Q: What is the starting design, and how does it sit on its target?

A: It is a nanobody against a DUF1905 domain-containing protein from Pseudomonadota.

Target: MRASIASSGTQSVYRFRAKLWRWSAGKTAWYFITLPAKVSREVRLVDAGPRRTGFGSLRVEVTLGSSTWQTSIFPSAPLKAYLLPVKAQVRKKEGLLEGRQMNVQLVVRRGG

Starting nanobody: EVQLVESGGGLVQAGGSLRLSCVASGISTSWAFAAWYRQPPGNERDWVATILDDDTKYADSVKGRFTVSRDNAKNTLYLQMNSLEPEDTATYYCWDMQRNIWGQGTLVTVSS

Predicted starting complex, target first:
């Protein structure tokens, strides 16, 4: 008789201030937040855990103002940091402006 | 050694189709932030398309004709090019924007 495997999920919660910035090509743009260096290093350790390759995007829950949503963050080698894309719906709802500081909460789920 | 290798270029008649592949070797990548650029003969490198997570955006000149996709199991980014025009003649490059690595390029020539 196999014993059932119970895992207790743990969460890592990060709170930081960051600015919205824009990447443009042609007539289109994406908007990003760069995670601070310290937070990026901690997140990378979670990404590099036993079940991870350490190279891919990471699913997170993000809270900005009144908006909470699920998205992916991904590492950027040039910036030595993780990037968080912020979609137009959230930017409009929260009145987010390029260059303004905002309070960000990120939740990263560890384990399964 | 990390490399991106494009393939699938060649000579094609106007109105034809080609599918370009970009295979990453030496790493496993999710292709979470990647792009296709092209360089027409004697010109600067122009943006073609970008994939960010599950979203894609295209230059106006290729919208509706070109499609980016990926197969992470094969570590490959694709560019499907339909309804090709002579103005699409260029060397096409893939770009892993997470790592800031470019491929060597594959030549596409569209004859009238």
């Amino acid at each position: 008789m196999r014993a059932s495997i119970a895992s207790s999920g743990t969460q890592s919660v990060y709170r930081f201030r960051a600015k919205l910035w824009r990447w443009s090509a042609g007539k289109t743009a994406w908007y990003f937040i760069t995670l601070p260096a310290k937070v990026s290093r901690e997140v990378r350790l979670v990404d590099a855990g036993p079940r991870r390759t350490g190279f891919g995007s990471l699913r997170v829950e993000v809270t900005l103002g009144s908006s909470t949503w699920q998205t992916s963050i991904f590492p950027s080698a040039p910036l030595k940091a993780y990037l968080l894309p912020v979609k137009a719906q959230v930017r409009k709802k929260e009145g987010l402006l390029e260059g303004r500081q905002m309070n960000v909460q990120l939740v990263v789920r560890r384990g399964g | 050694e990390v490399q991106l290798v494009e393939s699938g270029g060649g000579l094609v008649q106007a109105g034809g189709s080609l599918r370009l592949s970009c295979v990453a070797s030496g790493i496993s990548t999710s292709w979470a932030f990647a792009a296709w650029y092209r360089q027409p003969p004697g010109n600067e490198r122009d943006w073609v398309a970008t994939i960010l997570d599950d979203d894609t955006k295209y230059a106006d000149s290729v919208k509706g004709r070109f499609t980016v996709s990926r197969d992470n199991a094969k570590n490959t980014l694709y560019l499907q090019m339909n309804s090709l025009e002579p103005e699409d003649t260029a060397t096409y490059y893939c770009w892993d924007m997470q790592r800031n690595i470019w491929g060597q390029g594959t030549l596409v020539t569209v004859s009238s």

Numbering is sequential along each chain, not an antibody scheme. Every structure, gain, loss and neutral result here is computed rather than measured.

The binder's Ala32 and Phe33 in CDR1 and Thr50 and Leu52 in CDR2 cover an aromatic patch on the target's strands: Trp23, Trp30, Phe32 and Phe74. Framework Trp47 lies against target Ala25, Gly26 and Thr28, and framework Asp60 forms a salt bridge with target Lys27. CDR3 reaches target Trp23, Ala77 and Pro78. Each variant is compared with the incumbent, the best design so far.

Q: What does Thr29Ile/Phe33Pro do in CDR1?

A: It is predicted to be severely damaging, with no reliable binding pose. Thr29 has no steady contact, but Phe33 rests on target Phe32 and Phe74. Proline removes that ring and constrains the backbone, making it the likelier cause.

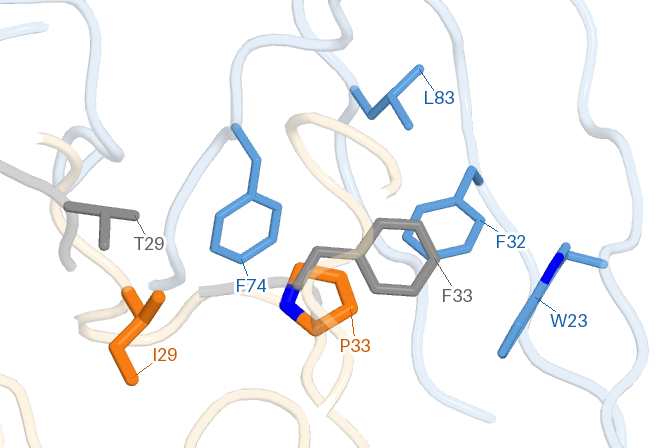
Phe33Pro/Thr29Ile near target Trp23, Phe32, Phe74 and Leu83, with old side chains gray, new ones orange and target residues blue. Only one of the repeated predictions is pictured each time, with dashes for its possible hydrogen bonds; a bond that most other predictions lack is treated as absent in the text.

Q: And Ser30Tyr/Tyr58Pro, in CDR1 and CDR2?

A: This pair is predicted to be tolerated. Tyr30 lies against target Gly56 and Ser57, which serine only grazes, while Pro58 loses a faint touch on target Thr28. Binder Thr29 and Phe33 gain contacts and Asn100 loses one, so the effects may cancel. The starting design stays.

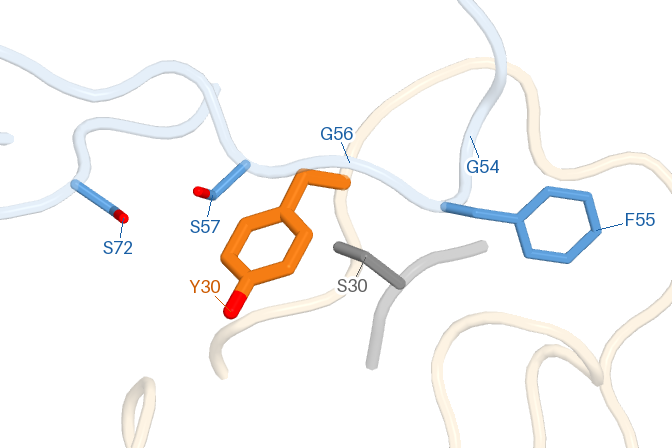
Ser30Tyr beside target Gly56 and Ser57.

Q: What about Thr56Leu/Lys57Ser in CDR2?

A: Heavy damage is predicted, and placement becomes uncertain. Thr56 only brushes target Trp30, but Lys57 lies along target Thr28 and Trp30 and hydrogen-bonds to the target's Ala29 backbone. Serine is probably too short for both jobs.

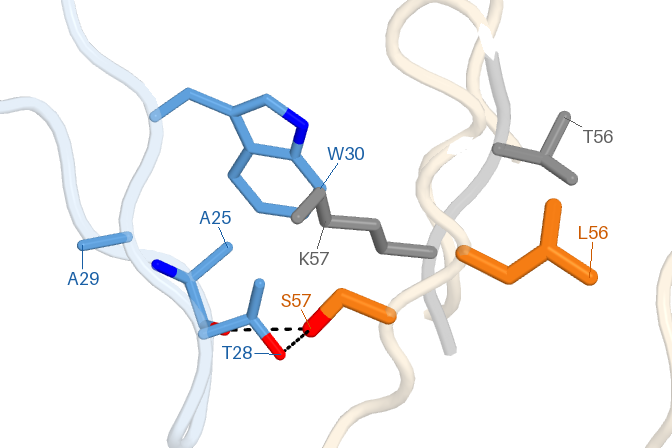
Lys57Ser/Thr56Leu near target Thr28, Ala29 and Trp30.

Q: How does Phe33Asn/Asp53Asn fare?

A: It is predicted to be highly damaging, with no convincing complex. Asp53 in CDR2 only skims target Ser72. Replacing Phe33 with a small polar group probably costs more, as it gives up aromatic packing on target Phe32 and Phe74.

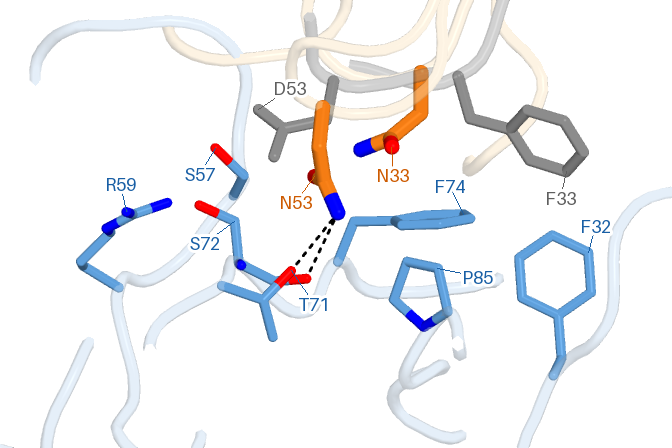
Asp53Asn/Phe33Asn near target Phe32, Ser72 and Phe74.

Q: And Asp55Arg/Lys57Thr in CDR2?

A: The prediction is severe damage and no settled pose. Asp55 touches and hydrogen-bonds to target Trp30. Arginine reverses its charge while threonine removes the reach of Lys57, so either could be responsible.

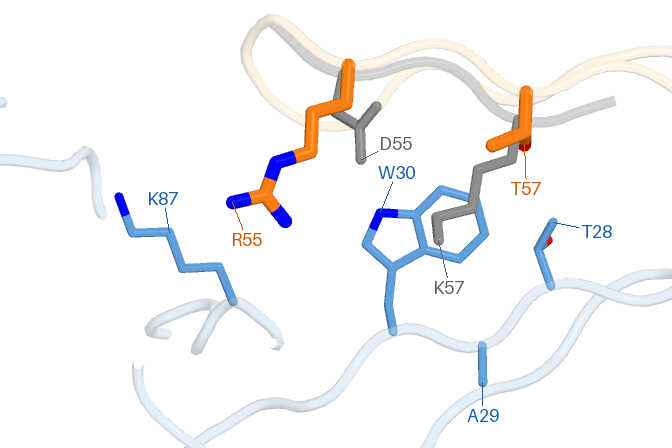
Lys57Thr/Asp55Arg near target Thr28, Ala29 and Trp30.

Q: What comes of Leu52Tyr/Gln98Met?

A: These swaps are predicted to be very damaging, leaving the pose unresolved. Leu52 nestles among target Trp30, Phe32 and Phe74, where tyrosine may be too bulky. Gln98 in CDR3 bonds to target Ala77 backbone to backbone, which methionine could in principle also do.

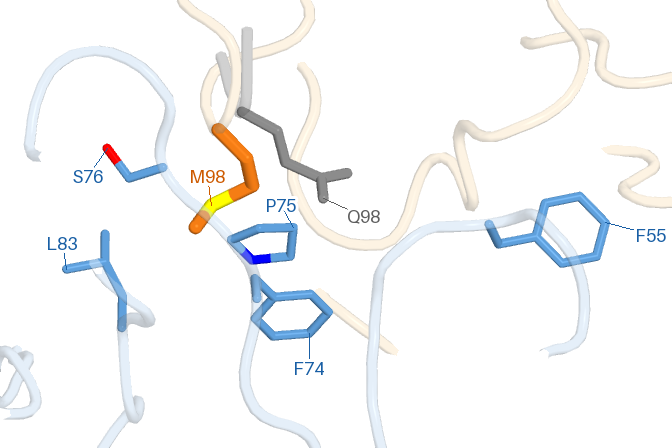
Gln98Met near target Phe74, Pro75 and Ser76.

Q: What about Thr56Phe/Asn100Val?

A: Major damage is predicted, without a trustworthy pose. Thr56 grazes target Trp30, and Asn100 in CDR3 rests on target Pro78. These light contacts do not explain so large a loss.

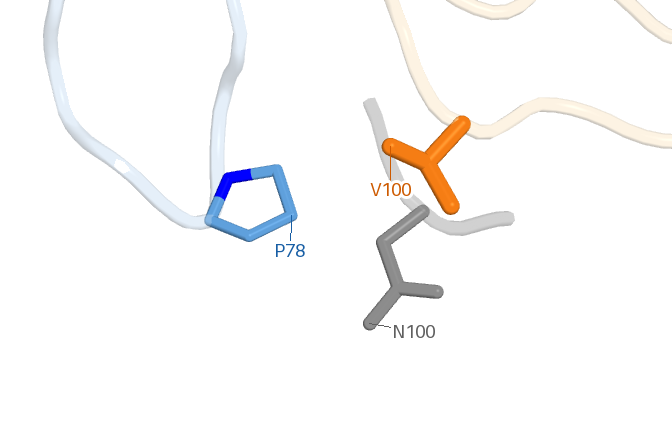
Asn100Val beside target Pro78.

Q: And Leu52Val/Gln98Ser?

A: This variant is predicted to be advantageous and becomes the incumbent. Val52 keeps leucine's three aromatic partners and adds target Pro85. Ser98 retains the Ala77 bond, and now touches target Pro75 and hydrogen-bonds to its backbone. Binder Phe33 gains target Leu83, although Asp55 loses its hydrogen bond to target Trp30. Smaller side chains may allow closer seating, but neither swap is isolated.

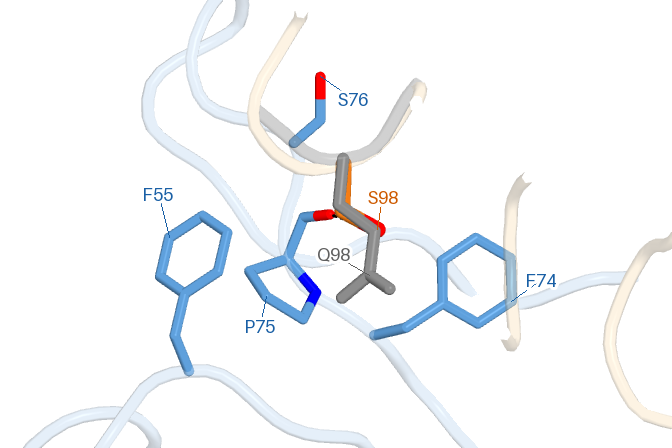
Gln98Ser near target Phe74, Pro75 and Ser76.

Q: How does Ile27Leu/Asp53Lys do?

A: It is predicted to be strongly damaging, with no dependable placement. Ile27 in CDR1 only brushes target Thr53 and Phe55. Asp53 now hydrogen-bonds to target Thr71, and a long, positive lysine may suit that spot poorly.

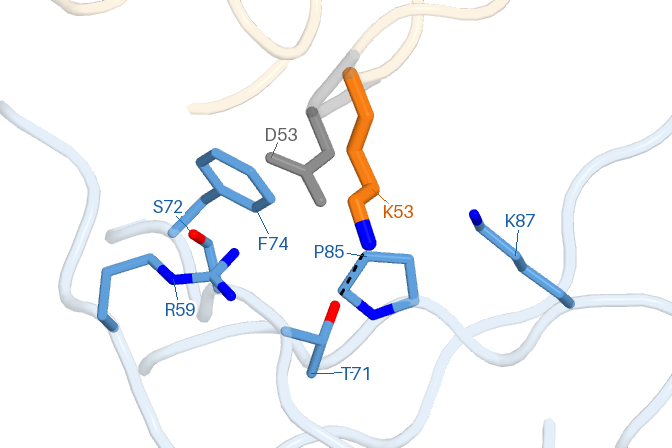
Asp53Lys near target Arg59, Thr71 and Lys87.

Q: What about Ala32Asn/Lys57Met?

A: The pair is predicted to be severely damaging, and no clear pose emerges. Asparagine puts a larger, polar group where Ala32 meets target Phe74. Methionine is long like Lys57 but lacks its amine for bonding to target Ala29. Either could matter.

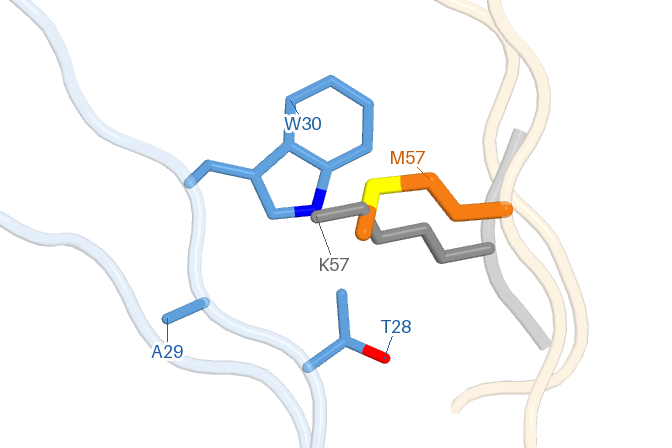
Lys57Met near target Thr28, Ala29 and Trp30.

Q: And Val52Leu/Ser98Val?

A: Large damage is predicted, although a pose remains. Leu52 loses target Pro85, and binder Phe33 loses target Leu83. Val98 still touches target Pro75 and bonds to target Ala77, but has no hydroxyl, and the Pro75 hydrogen bond disappears. Nonpolar contact there appears not to compensate.

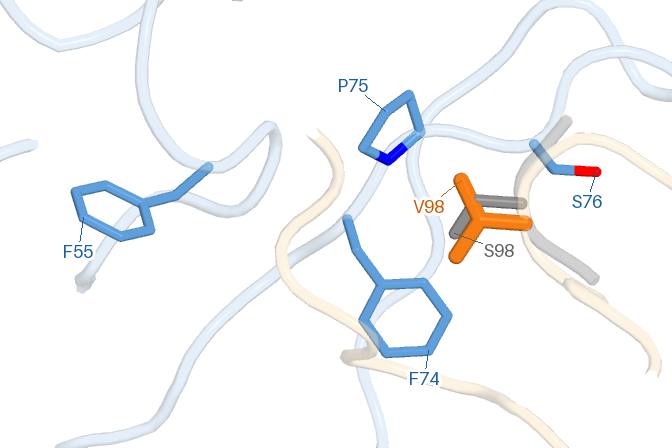
Ser98Val near target Phe74, Pro75 and Ser76.

Q: What does Ser30Glu/Phe33Gly do?

A: It is predicted to be highly damaging, leaving the binder without a firm position. Ser30 hydrogen-bonds to the target's Ser57 backbone. Since tyrosine is tolerated there in another pair, the likelier cause is glycine stripping Phe33's packing on target Phe32, Phe74 and Leu83.

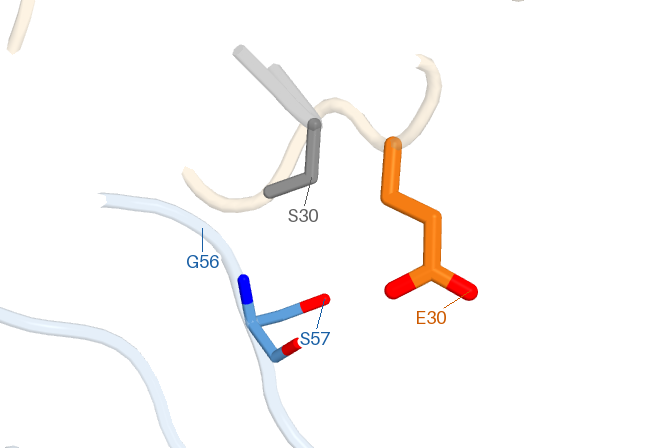
Ser30Glu by target Gly56 and Ser57, with the variant laid onto the earlier design's pose.

Q: And Ser28Leu/Tyr58Val?

A: This one is predicted to be damaging. Ser28 in CDR1 rests on target Thr53 and Tyr58 grazes target Thr28, while neither replacement holds a steady contact. Proline at 58 is tolerated in another pair, which tentatively points to the leucine.

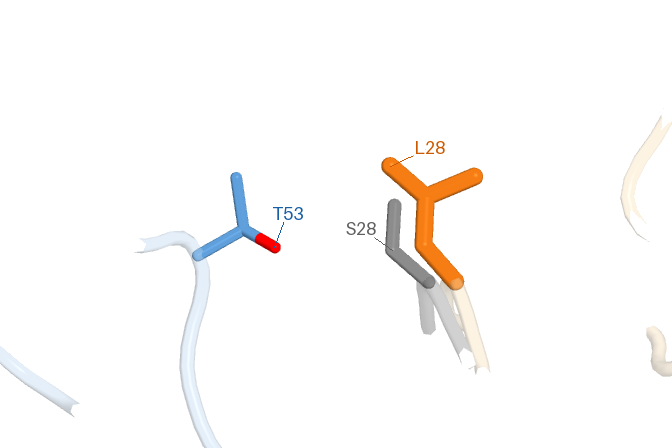
Ser28Leu near target Thr53.

Q: What about Ser30Lys/Ser98Phe?

A: Severe damage is predicted, with the pose in doubt. Both serines hydrogen-bond to the target's backbone, at Ser57 and Pro75 respectively. Phenylalanine cannot replace the latter bond and may crowd the site, though lysine could contribute.

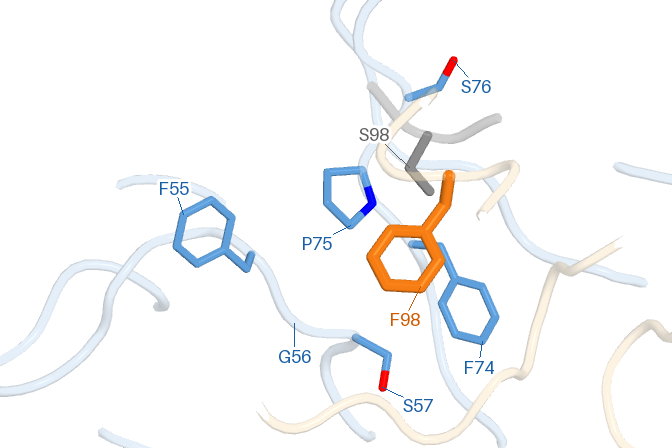
Ser98Phe near target Phe55, Phe74 and Pro75.

Q: How does Ser28Thr/Arg99Gly fare?

A: The swaps are predicted to be advantageous and are carried forward. Position 28 trades contact with target Thr53 for a backbone-to-backbone bond with target Phe55. Arg99 in CDR3 lies against that phenylalanine, whereas Gly99 only grazes it and target Ala77. Binder Ile27 now packs against Phe55, and Ser30 bonds to its backbone. Removing arginine may let CDR1 close on this target loop, though the credit cannot be divided.

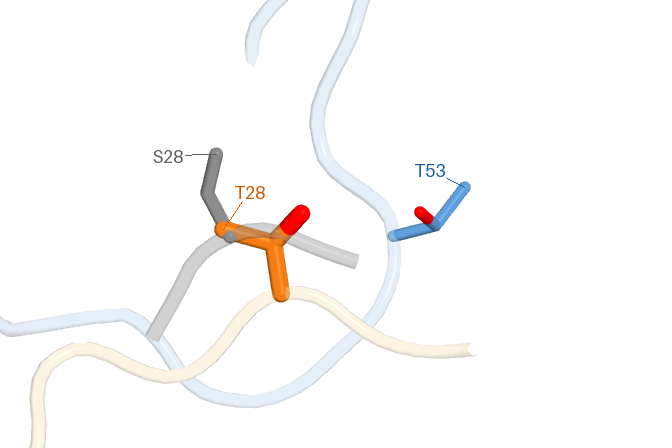
Ser28Thr near target Thr53.

Q: And Trp95Ile/Met97Phe in CDR3?

A: An advantage is predicted, making this the incumbent. Neither residue at 95 has a steady target contact. Phe97 meets target Trp23 as methionine does, and binder Phe33 now joins it. An aromatic cluster plausibly helps, but Ile95 may act indirectly.

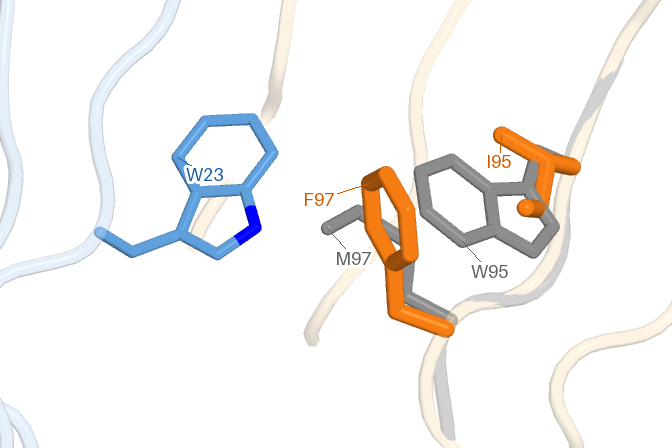
Met97Phe/Trp95Ile near target Trp23.

Q: What about Val52Met/Ser98Tyr?

A: It is predicted to be very damaging. Met52 keeps all of valine's partners. Tyr98 touches target Pro75 and Ala77 and keeps the Ala77 bond, but loses the Pro75 hydrogen bond and contact with target Phe55. Binder Ile27, Thr28 and Thr29 also lose contacts with target Gly54 or Phe55, suggesting that added bulk displaces the loop.

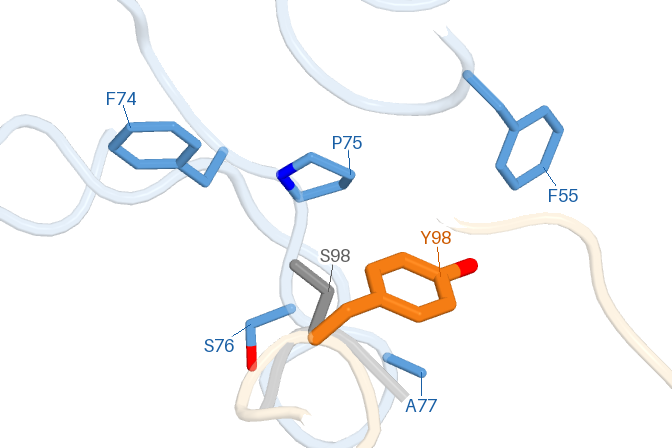
Ser98Tyr near target Phe55, Pro75 and Ala77.

Q: Which design is best overall?

A: The one carrying Ser28Thr/Leu52Val/Trp95Ile/Met97Phe/Gln98Ser/Arg99Gly. It is predicted to be far better than the start, with a confidently modelled interface.

Final nanobody: EVQLVESGGGLVQAGGSLRLSCVASGITTSWAFAAWYRQPPGNERDWVATIVDDDTKYADSVKGRFTVSRDNAKNTLYLQMNSLEPEDTATYYCIDFSGNIWGQGTLVTVSS

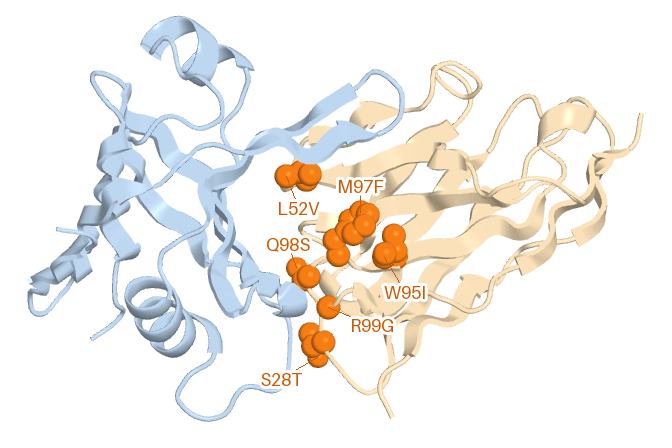
The whole final complex, with the target pale blue, the binder pale orange and side chains that differ from the start as orange spheres.

Q: What does this target want from a binder?

A: The predictions favor nonpolar cover for the target's aromatic patch: phenylalanine at binder positions 33 and 97, small Ala32 and compact Val52, supported by Trp47 and Thr50. They favor polar groups that reach the target's backbone, with Lys57 at Ala29 and Ser98 at Pro75, while binder Asp53 bonds to target Thr71 and Asp60 pairs with target Lys27. They also favor CDR1 residues 27 to 30 hugging the target's Phe55 loop, with threonine at 28 and glycine at 99.

They argue against removing the binder's Phe33 ring, replacing Lys57 or Thr56, reversing the charge at 53 or 55, and placing bulky or nonpolar side chains at 98 or larger ones at 52. Because every swap comes in a pair, each single-position preference is an inference.